Mutations in a nanobody directed against CcmA

The target is the heme ABC exporter ATP-binding protein CcmA from Pseudomonadota.

Target sequence: MKLTADNLTCERGGRIVFAGIGFSLGEGQLMQLTGPNGAGKSSLLRLIAGLNEAAAGTLVLAGGDSDLTIGQQAHYIAHQEAVKTALTVEENLAFWRDFLGGGSLEAALEAFALSRFASFQAGLLSAGQKRRLALARLALITRRLWLLDEPTVGLDTASLARLVAVMSAHLDRGGMIIAATHVPLGRDPDLRLDLEGRT

Starting nanobody, numbered sequentially along the chain: QVQLVESGGGLVQPRGSLRLSCAASGFTKSIQFFSWYRQAPGKEREMVSTIDRLTGSTNYSDSVKGRFTISRDNAKNTVYLHMNSLKPEDTAVYYCNAYTPLDDPWGQGTQVTVSS

Predicted structure:
Amino acid sequence: MKLTADNLTCERGGRIVFAGIGFSLGEGQLMQLTGPNGAGKSSLLRLIAGLNEAAAGTLVLAGGDSDLTIGQQAHYIAHQEAVKTALTVEENLAFWRDFLGGGSLEAALEAFALSRFASFQAGLLSAGQKRRLALARLALITRRLWLLDEPTVGLDTASLARLVAVMSAHLDRGGMIIAATHVPLGRDPDLRLDLEGRT
Amino acid sequence: QVQLVESGGGLVQPRGSLRLSCAASGFTKSIQFFSWYRQAPGKEREMVSTIDRLTGSTNYSDSVKGRFTISRDNAKNTVYLHMNSLKPEDTAVYYCNAYTPLDDPWGQGTQVTVSS
């Protein structure tokens, strides 16, 4: 499985956000996205996830399911990822498992230290707890490509270590990660892409 | 952004039928799931039914199984709730909801009243 971008160009409101972006990401590889806020890190992740259209260029996931978009075969965790506040923590995870397939709710809750909150309505969670709930999908549902937008923001030291462990295990199994972050991820990235000045 | 507009609510007699519609606009390709929720006076909002936009897989709360059917028309970006065998207990404001990785938008709701 290999994700290849060639001459990707993103435009928003008639303004070029970035242009001429190219990369090739293979199994077990981590790509780190860097650049100042507003340089297009989130725009690139959303473009790969199929939430925006490219103004130019190509993006191909070789070895994937041709009947699915890239985003349907990926985890995309937005900077401020929504959770279903009307559902409990357990119901949020069960909702995704029931439609997307997945493993153990118990294991996913434990991976992010949410087991004691399972019956809590998600609207009652702190911002940090909601963040961990959004990330718990990484441990619940198997996807080969992870698109993570500032995944470490709002995490305490213990939660960061849990995320790093989950990410490391994913890479060790031949998974792929693109992460927009300035924080060390416990291993050196195989690729670095700096979006500063790429207009 | 995704925006949702419900329609089709109204007053209906017990054992009657009603069809709710929810039209989605904006970047509808980002929608993974459509859901119907309802909220009766003095009660918390509860899930009624959900449909996967791409696969068409559905889920129903126990209270509506066999009576309600959720469906979608992706060409029209519209989801429907077909309600049959209505009971006074089904009286509520019904809300359309969508899930996307970017947000979890809600419609403004449509009132369904089943006369006793």

All structures here are computed models of target and binder, so every binding outcome is a prediction rather than a measurement.

The first candidate changes F to L at position 27, in the binder's CDR1, and the modelled interface deteriorates. F27 rests against target L51, whereas the leucine variant has no reliable pose. The smaller side chain may cover this hydrophobic loop residue less well, and the starting sequence remains the working design.

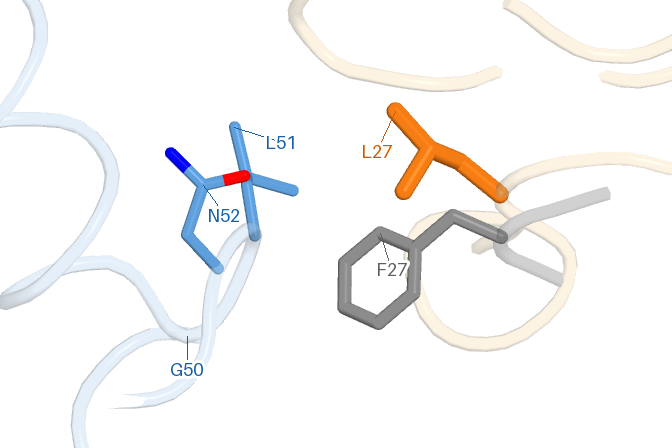
The F to L mutation at position 27 near target G50, L51 and N52, with the old side chain gray, the new one orange and target residues blue. Dashes in these pictures mark polar contacts in a single prediction; only those that persist from model to model count as bonds in the text.

The next candidate combines L to A at position 54, N to K at 97 and Y to F at 99. The modelled interface deteriorates sharply. In the working design, binder L54 lies against target Q72, N97 hydrogen-bonds to target K84, and Y99 hydrogen-bonds to target E81 and R137 while touching W96. The variant cannot be placed with confidence. A lysine facing K84 could be repelled, but the three mutations cannot be judged separately.

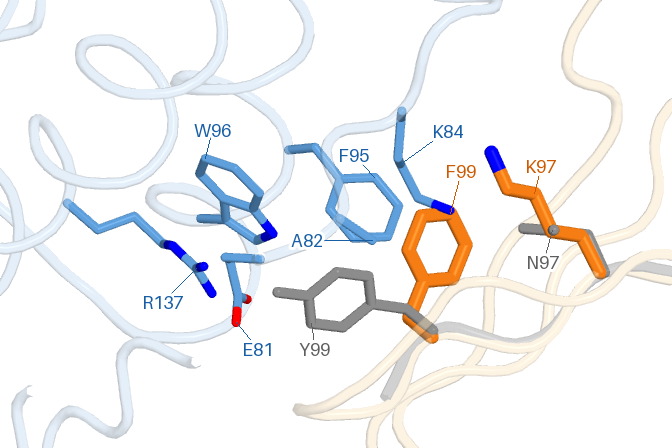
Y to F at 99 and N to K at 97, overlaid on the earlier pose, with target E81, K84, W96 and R137.

With F to I at position 33 and D to N at 52, the modelled interface again deteriorates greatly. Binder F33 sits against the target's helical aromatic residues F95, W96 and F99, and D52 also touches that F99. No dependable pose emerges. Isoleucine may be a poor substitute for a flat ring among aromatics, although the lost charge at 52 could also matter.

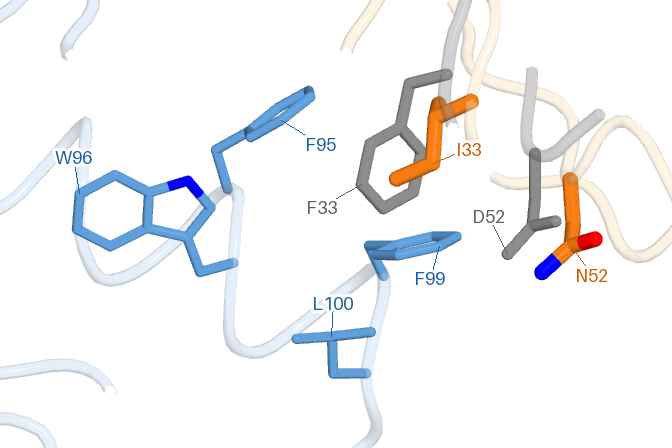
F to I at 33 and D to N at 52, beside target F95, W96, F99 and L100.

Changing K to S at position 29, S to L at 35 and P to F at 101 makes the modelled interface deteriorate. Binder K29 and S35 only graze target G50 and F95, respectively, while P101 in CDR3 lies on target L51 and Y76. The variant's placement is uncertain, and the old contacts do not identify the mutation responsible.

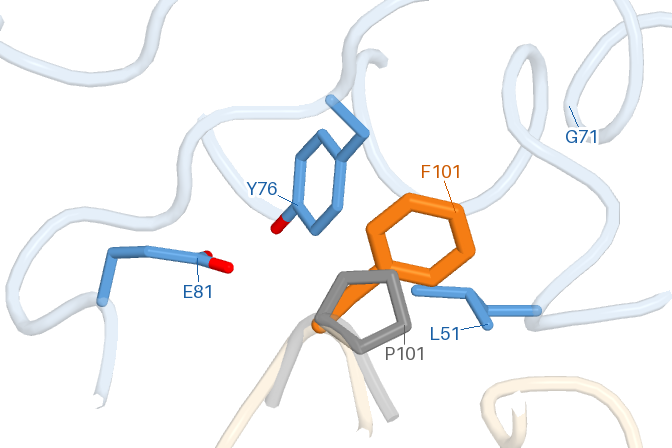
P to F at 101, with target L51, G71, Y76 and E81.

A candidate carrying L to E at position 102 and D to L at 104 shows a large deterioration of the modelled interface. Binder L102 packs against target R46, L51 and Y76, and D104 forms a salt bridge with target K84. The mutations put a charge where a nonpolar side chain sat and remove the charge from an ion pair. Either could explain the lack of a settled pose.

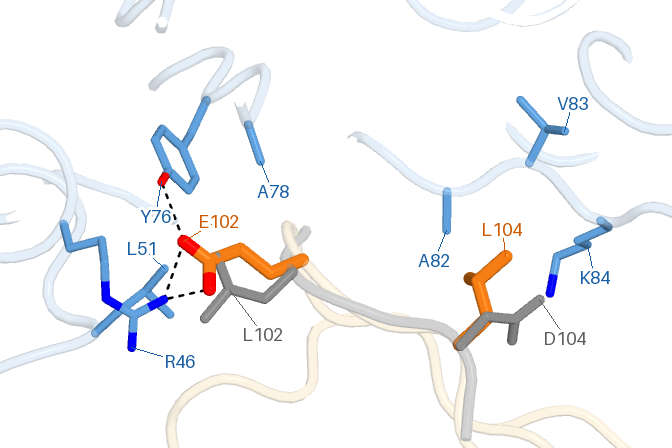
L to E at 102 and D to L at 104, with target R46, L51, Y76 and K84.

When S to I at position 57 joins Y to E at 99 and P to M at 101, the modelled interface deteriorates markedly. These binder positions previously touch target F99, the region around W96, and L51 with Y76, respectively. No trustworthy pose shows their new contacts. Glutamate at 99 gives up the ring against W96 and could bring a negative charge near target E81, though its effect is not isolated.

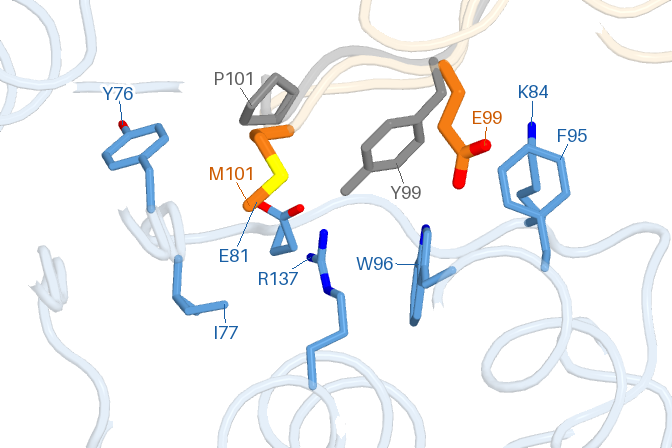
Y to E at 99 and P to M at 101, overlaid on the earlier pose, with target Y76, E81, W96 and R137.

Pairing L to N at position 54 with Y to F at 99 improves the modelled interface greatly. Binder N54 only brushes target Q72, where leucine had packed. Without the hydroxyl, binder F99 loses the hydrogen bonds to target E81 and R137, but keeps W96 and now lies along A82, V83 and K84. Binder D104 gains a hydrogen bond to the backbone of target T85, while P101 leaves target L51 and L102 leaves Y76. A fully nonpolar ring may seat CDR3 better against this loop, although the credit belongs to the pair. Both mutations enter the working design.

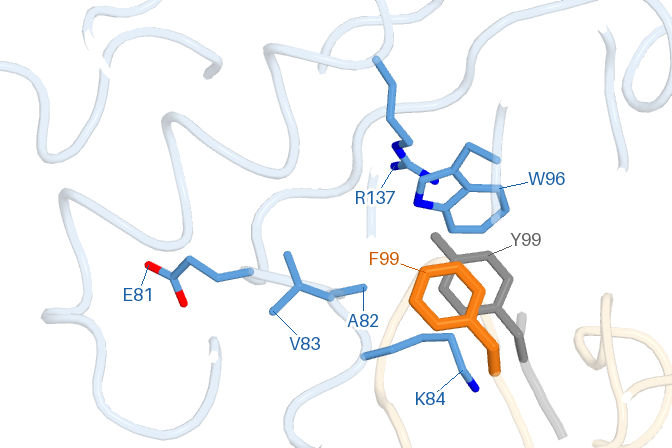
Y to F at 99, with target E81, A82, V83, K84, W96 and R137.

After S to P at position 57, in CDR2, the modelled interface deteriorates. Serine sits against target F99, but proline makes only glancing contact. Its restricted backbone may hold the binder's loop less favorably against the ring, and serine stays.

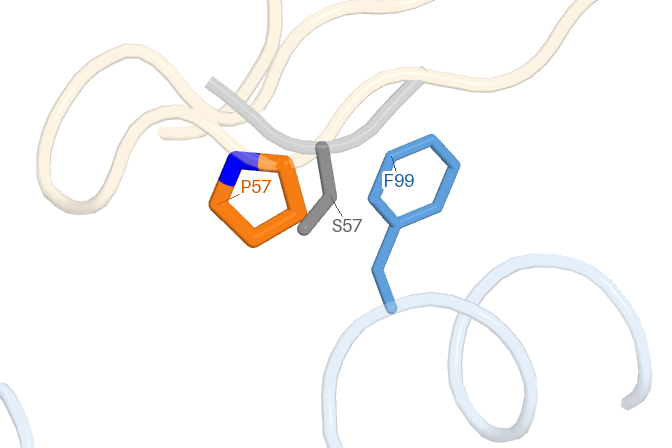
S to P at 57, beside target F99.

The combination of F to H at position 27 and N to L at 54 causes the modelled interface to deteriorate severely. Binder F27 had covered target L51 and N54 had lightly touched Q72, while the variant has no convincing pose. Histidine is a more polar partner for leucine, and the return of L54 may also cost something.

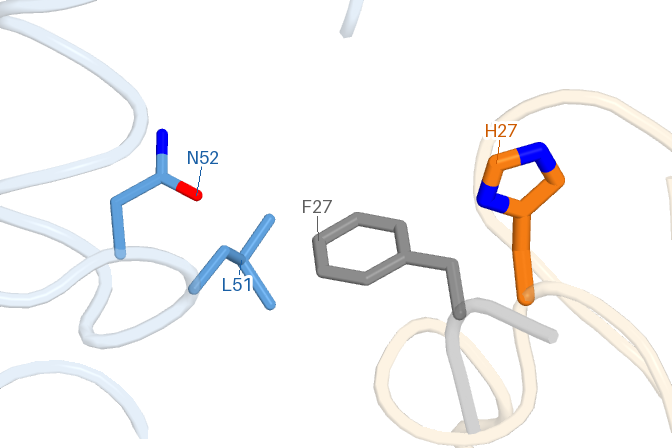
F to H at 27, near target L51 and N52.

Next come F to Y at position 33 and D to T at 104, and the modelled interface deteriorates steeply. Binder F33 now rests on target F95, F99 and L100, while D104 engages both K84 and the T85 backbone. The variant's pose is unresolved. A hydroxyl may be unwelcome on the hydrophobic patch, and threonine cannot form the salt bridge.

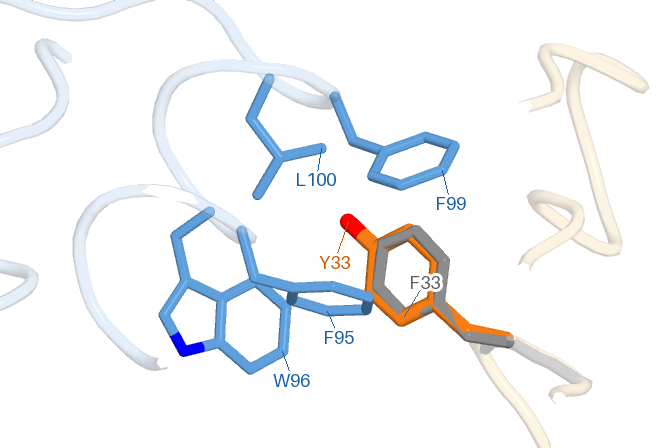
F to Y at 33, overlaid on the earlier pose, with target F95, W96, F99 and L100.

On its own, L to K at position 102 produces a large deterioration in the modelled interface. The binder's leucine packs against target R46, and the lysine variant cannot be reliably positioned. Repulsion between two positive side chains is plausible. Since glutamate also appeared in an unfavorable candidate, the broader preference may be for an uncharged residue.

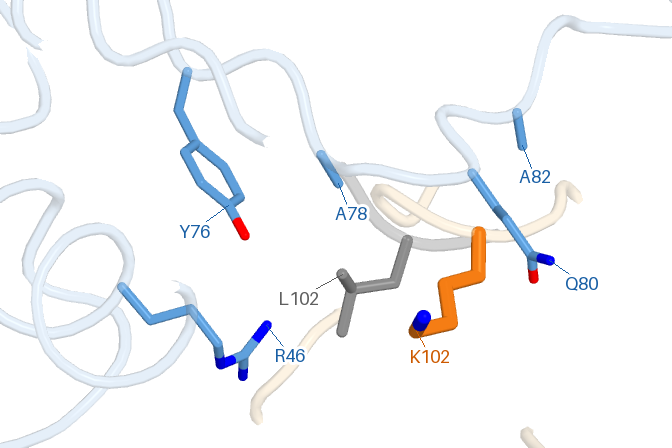
L to K at 102, with target R46, Y76, A78, Q80 and A82.

With Q to E at position 32, in CDR1, the modelled interface improves. The binder's glutamine has no consistent target contact, whereas glutamate forms a salt bridge with target R137. The two are nearly the same size, so the added charge is the likely cause. It also gives R137 a partner in place of the earlier tyrosine hydroxyl. E32 joins the working design.

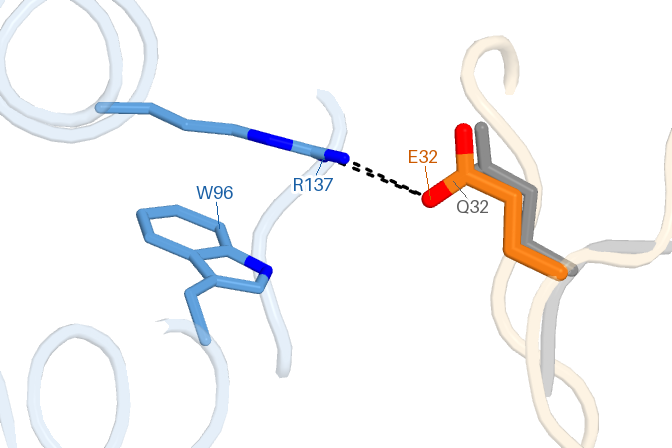
Q to E at 32, with target W96 and R137.

Introducing F to L at position 33 together with F to I at 99 makes the modelled interface deteriorate substantially. The binder's ring at 33 contacts target F95, F99 and L100, and its ring at 99 contacts A82, V83, K84 and W96. No pose can be trusted for the variant. Shrinking both may leave too little packing, but this does not show that each position needs a ring.

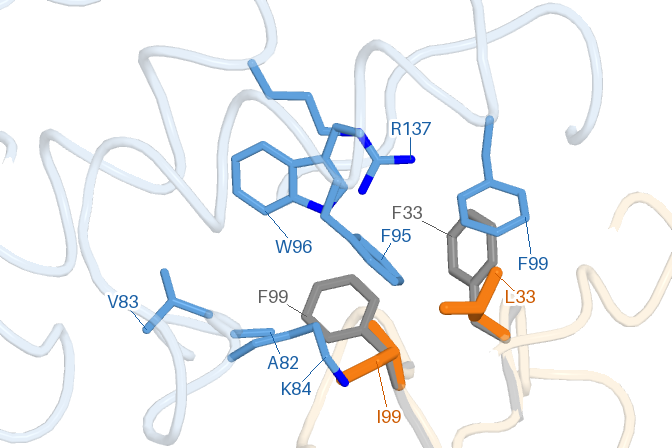
F to L at 33 and F to I at 99, overlaid on the earlier pose, with target V83, F95, W96 and F99.

The modelled interface deteriorates when the sole mutation is F to I at position 27. The binder's isoleucine scarcely reaches target L51, which phenylalanine had covered. As with leucine earlier, a smaller side chain appears to give up useful contact when nothing else changes.

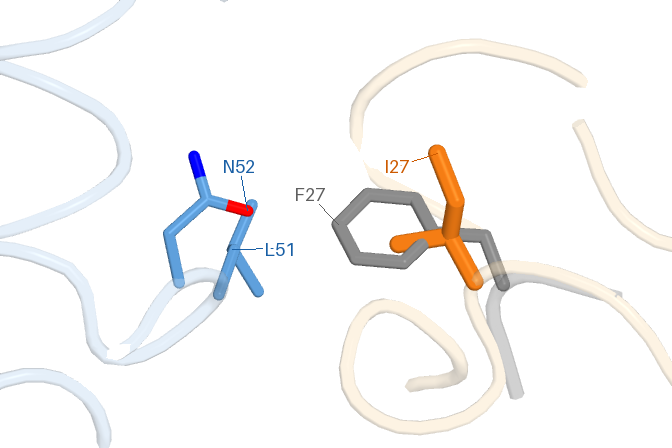
F to I at 27, near target L51 and N52.

Two mutations in CDR3, P to G at position 101 and D to G at 104, bring a pronounced deterioration of the modelled interface. Binder P101 had touched target Y76, and D104 had bonded to K84 and T85. The variant has no well-defined pose. Glycines remove those side chains and probably make the loop harder to hold in one shape.

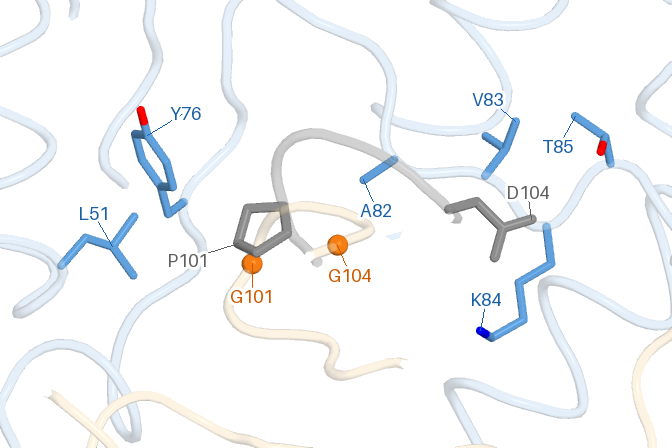
P to G at 101 and D to G at 104, with target Y76, K84 and T85.

Tested alone, F to Y at position 33 makes the modelled interface deteriorate sharply. The binder's phenylalanine lies against target F95, F99 and L100, and tyrosine again yields no secure pose. One added hydroxyl is therefore enough, perhaps because it crowds the patch or is buried without a hydrogen-bonding partner.

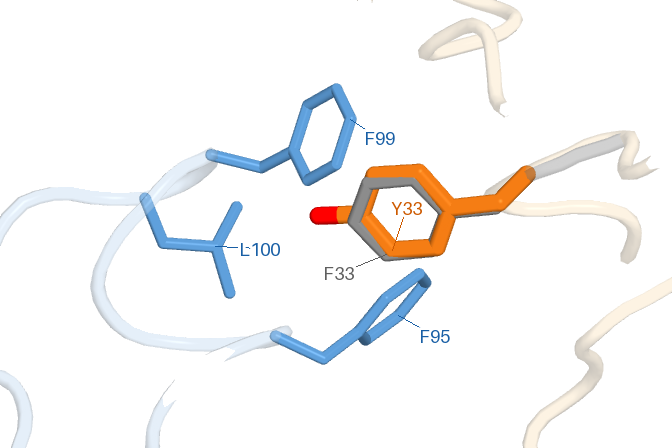
F to Y at 33, overlaid on the earlier pose, with target F95, F99 and L100.

Another candidate brings together F to L at position 27, F to L at 99 and P to M at 101, and the modelled interface improves. Binder L27 only skims target L51, but M101 reaches L51 and G71 as well as the Y76 that proline touched. Binder L99 keeps the contacts with target A82, V83, K84 and W96 and adds F95. Elsewhere, binder N54 gains a hydrogen bond to target Q72 and D104 packs against T85, while the L102 contact with R46 and the D104 salt bridge with K84 disappear. The long, flexible methionine may take over the covering of L51, which would explain why leucine at 27 is now tolerated. All three mutations are carried forward.

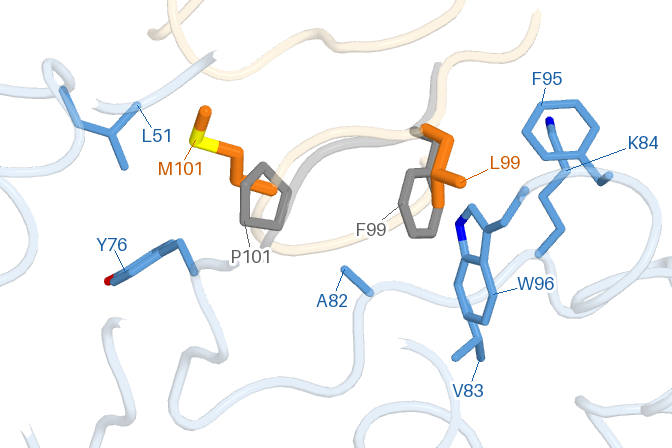
F to L at 99 and P to M at 101, with target L51, Y76, V83, F95 and W96.

Reverting L to F at position 27 and M to P at 101 causes the modelled interface to deteriorate greatly. Binder F27 regains its packing on target L51, but P101 touches only Y76. Binder N54 loses its contacts with target Q72, and L99 loses F95. Leucine at 99 is thus insufficient alone and seems to depend on one or both of its companion mutations. The working design keeps L27 and M101.

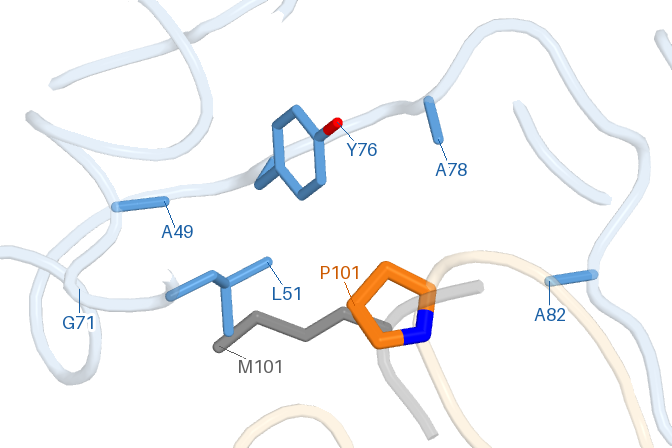
M to P at 101, with target L51, G71 and Y76.

The best design overall carries E32 and N54 together with L27, L99 and M101. Its modelled interface is greatly improved over the start and is predicted with confidence.

Final sequence: QVQLVESGGGLVQPRGSLRLSCAASGLTKSIEFFSWYRQAPGKEREMVSTIDRNTGSTNYSDSVKGRFTISRDNAKNTVYLHMNSLKPEDTAVYYCNALTMLDDPWGQGTQVTVSS

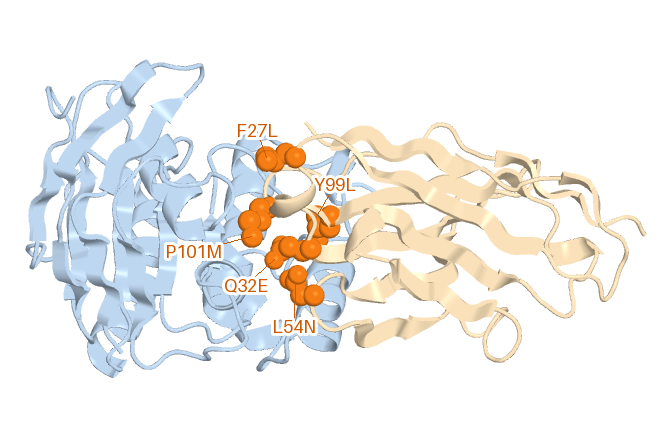
The whole final complex, with the target pale blue, the binder pale orange and side chains that differ from the start as orange spheres.

The predictions favor a binder with a hydrophobic center and polar partners around it. Target F95, F99 and L100 are best met by phenylalanine at binder position 33, with T50, D52, S57 and N59 gathered around target F99 and framework M47 against L87 and F95. Position 99 suits a nonpolar side chain between target W96 and the A82 to K84 loop, either phenylalanine or, alongside L27 and M101, leucine. Target L51 appears to need hydrophobic cover, supplied by F27 or by M101, which also reaches G71 and Y76.

Among polar contacts, the clearest predicted gain comes from glutamate at 32 facing target R137. The final model also pairs binder K29 with target E53, N54 with Q72, S35 and N97 with K84, and D104 with T85. Every candidate that replaces D104 fares much worse, though none changes it alone. The predictions argue against tyrosine at 33, proline at 57, lysine at 102, and shrinking position 27 without accompanying changes in CDR3.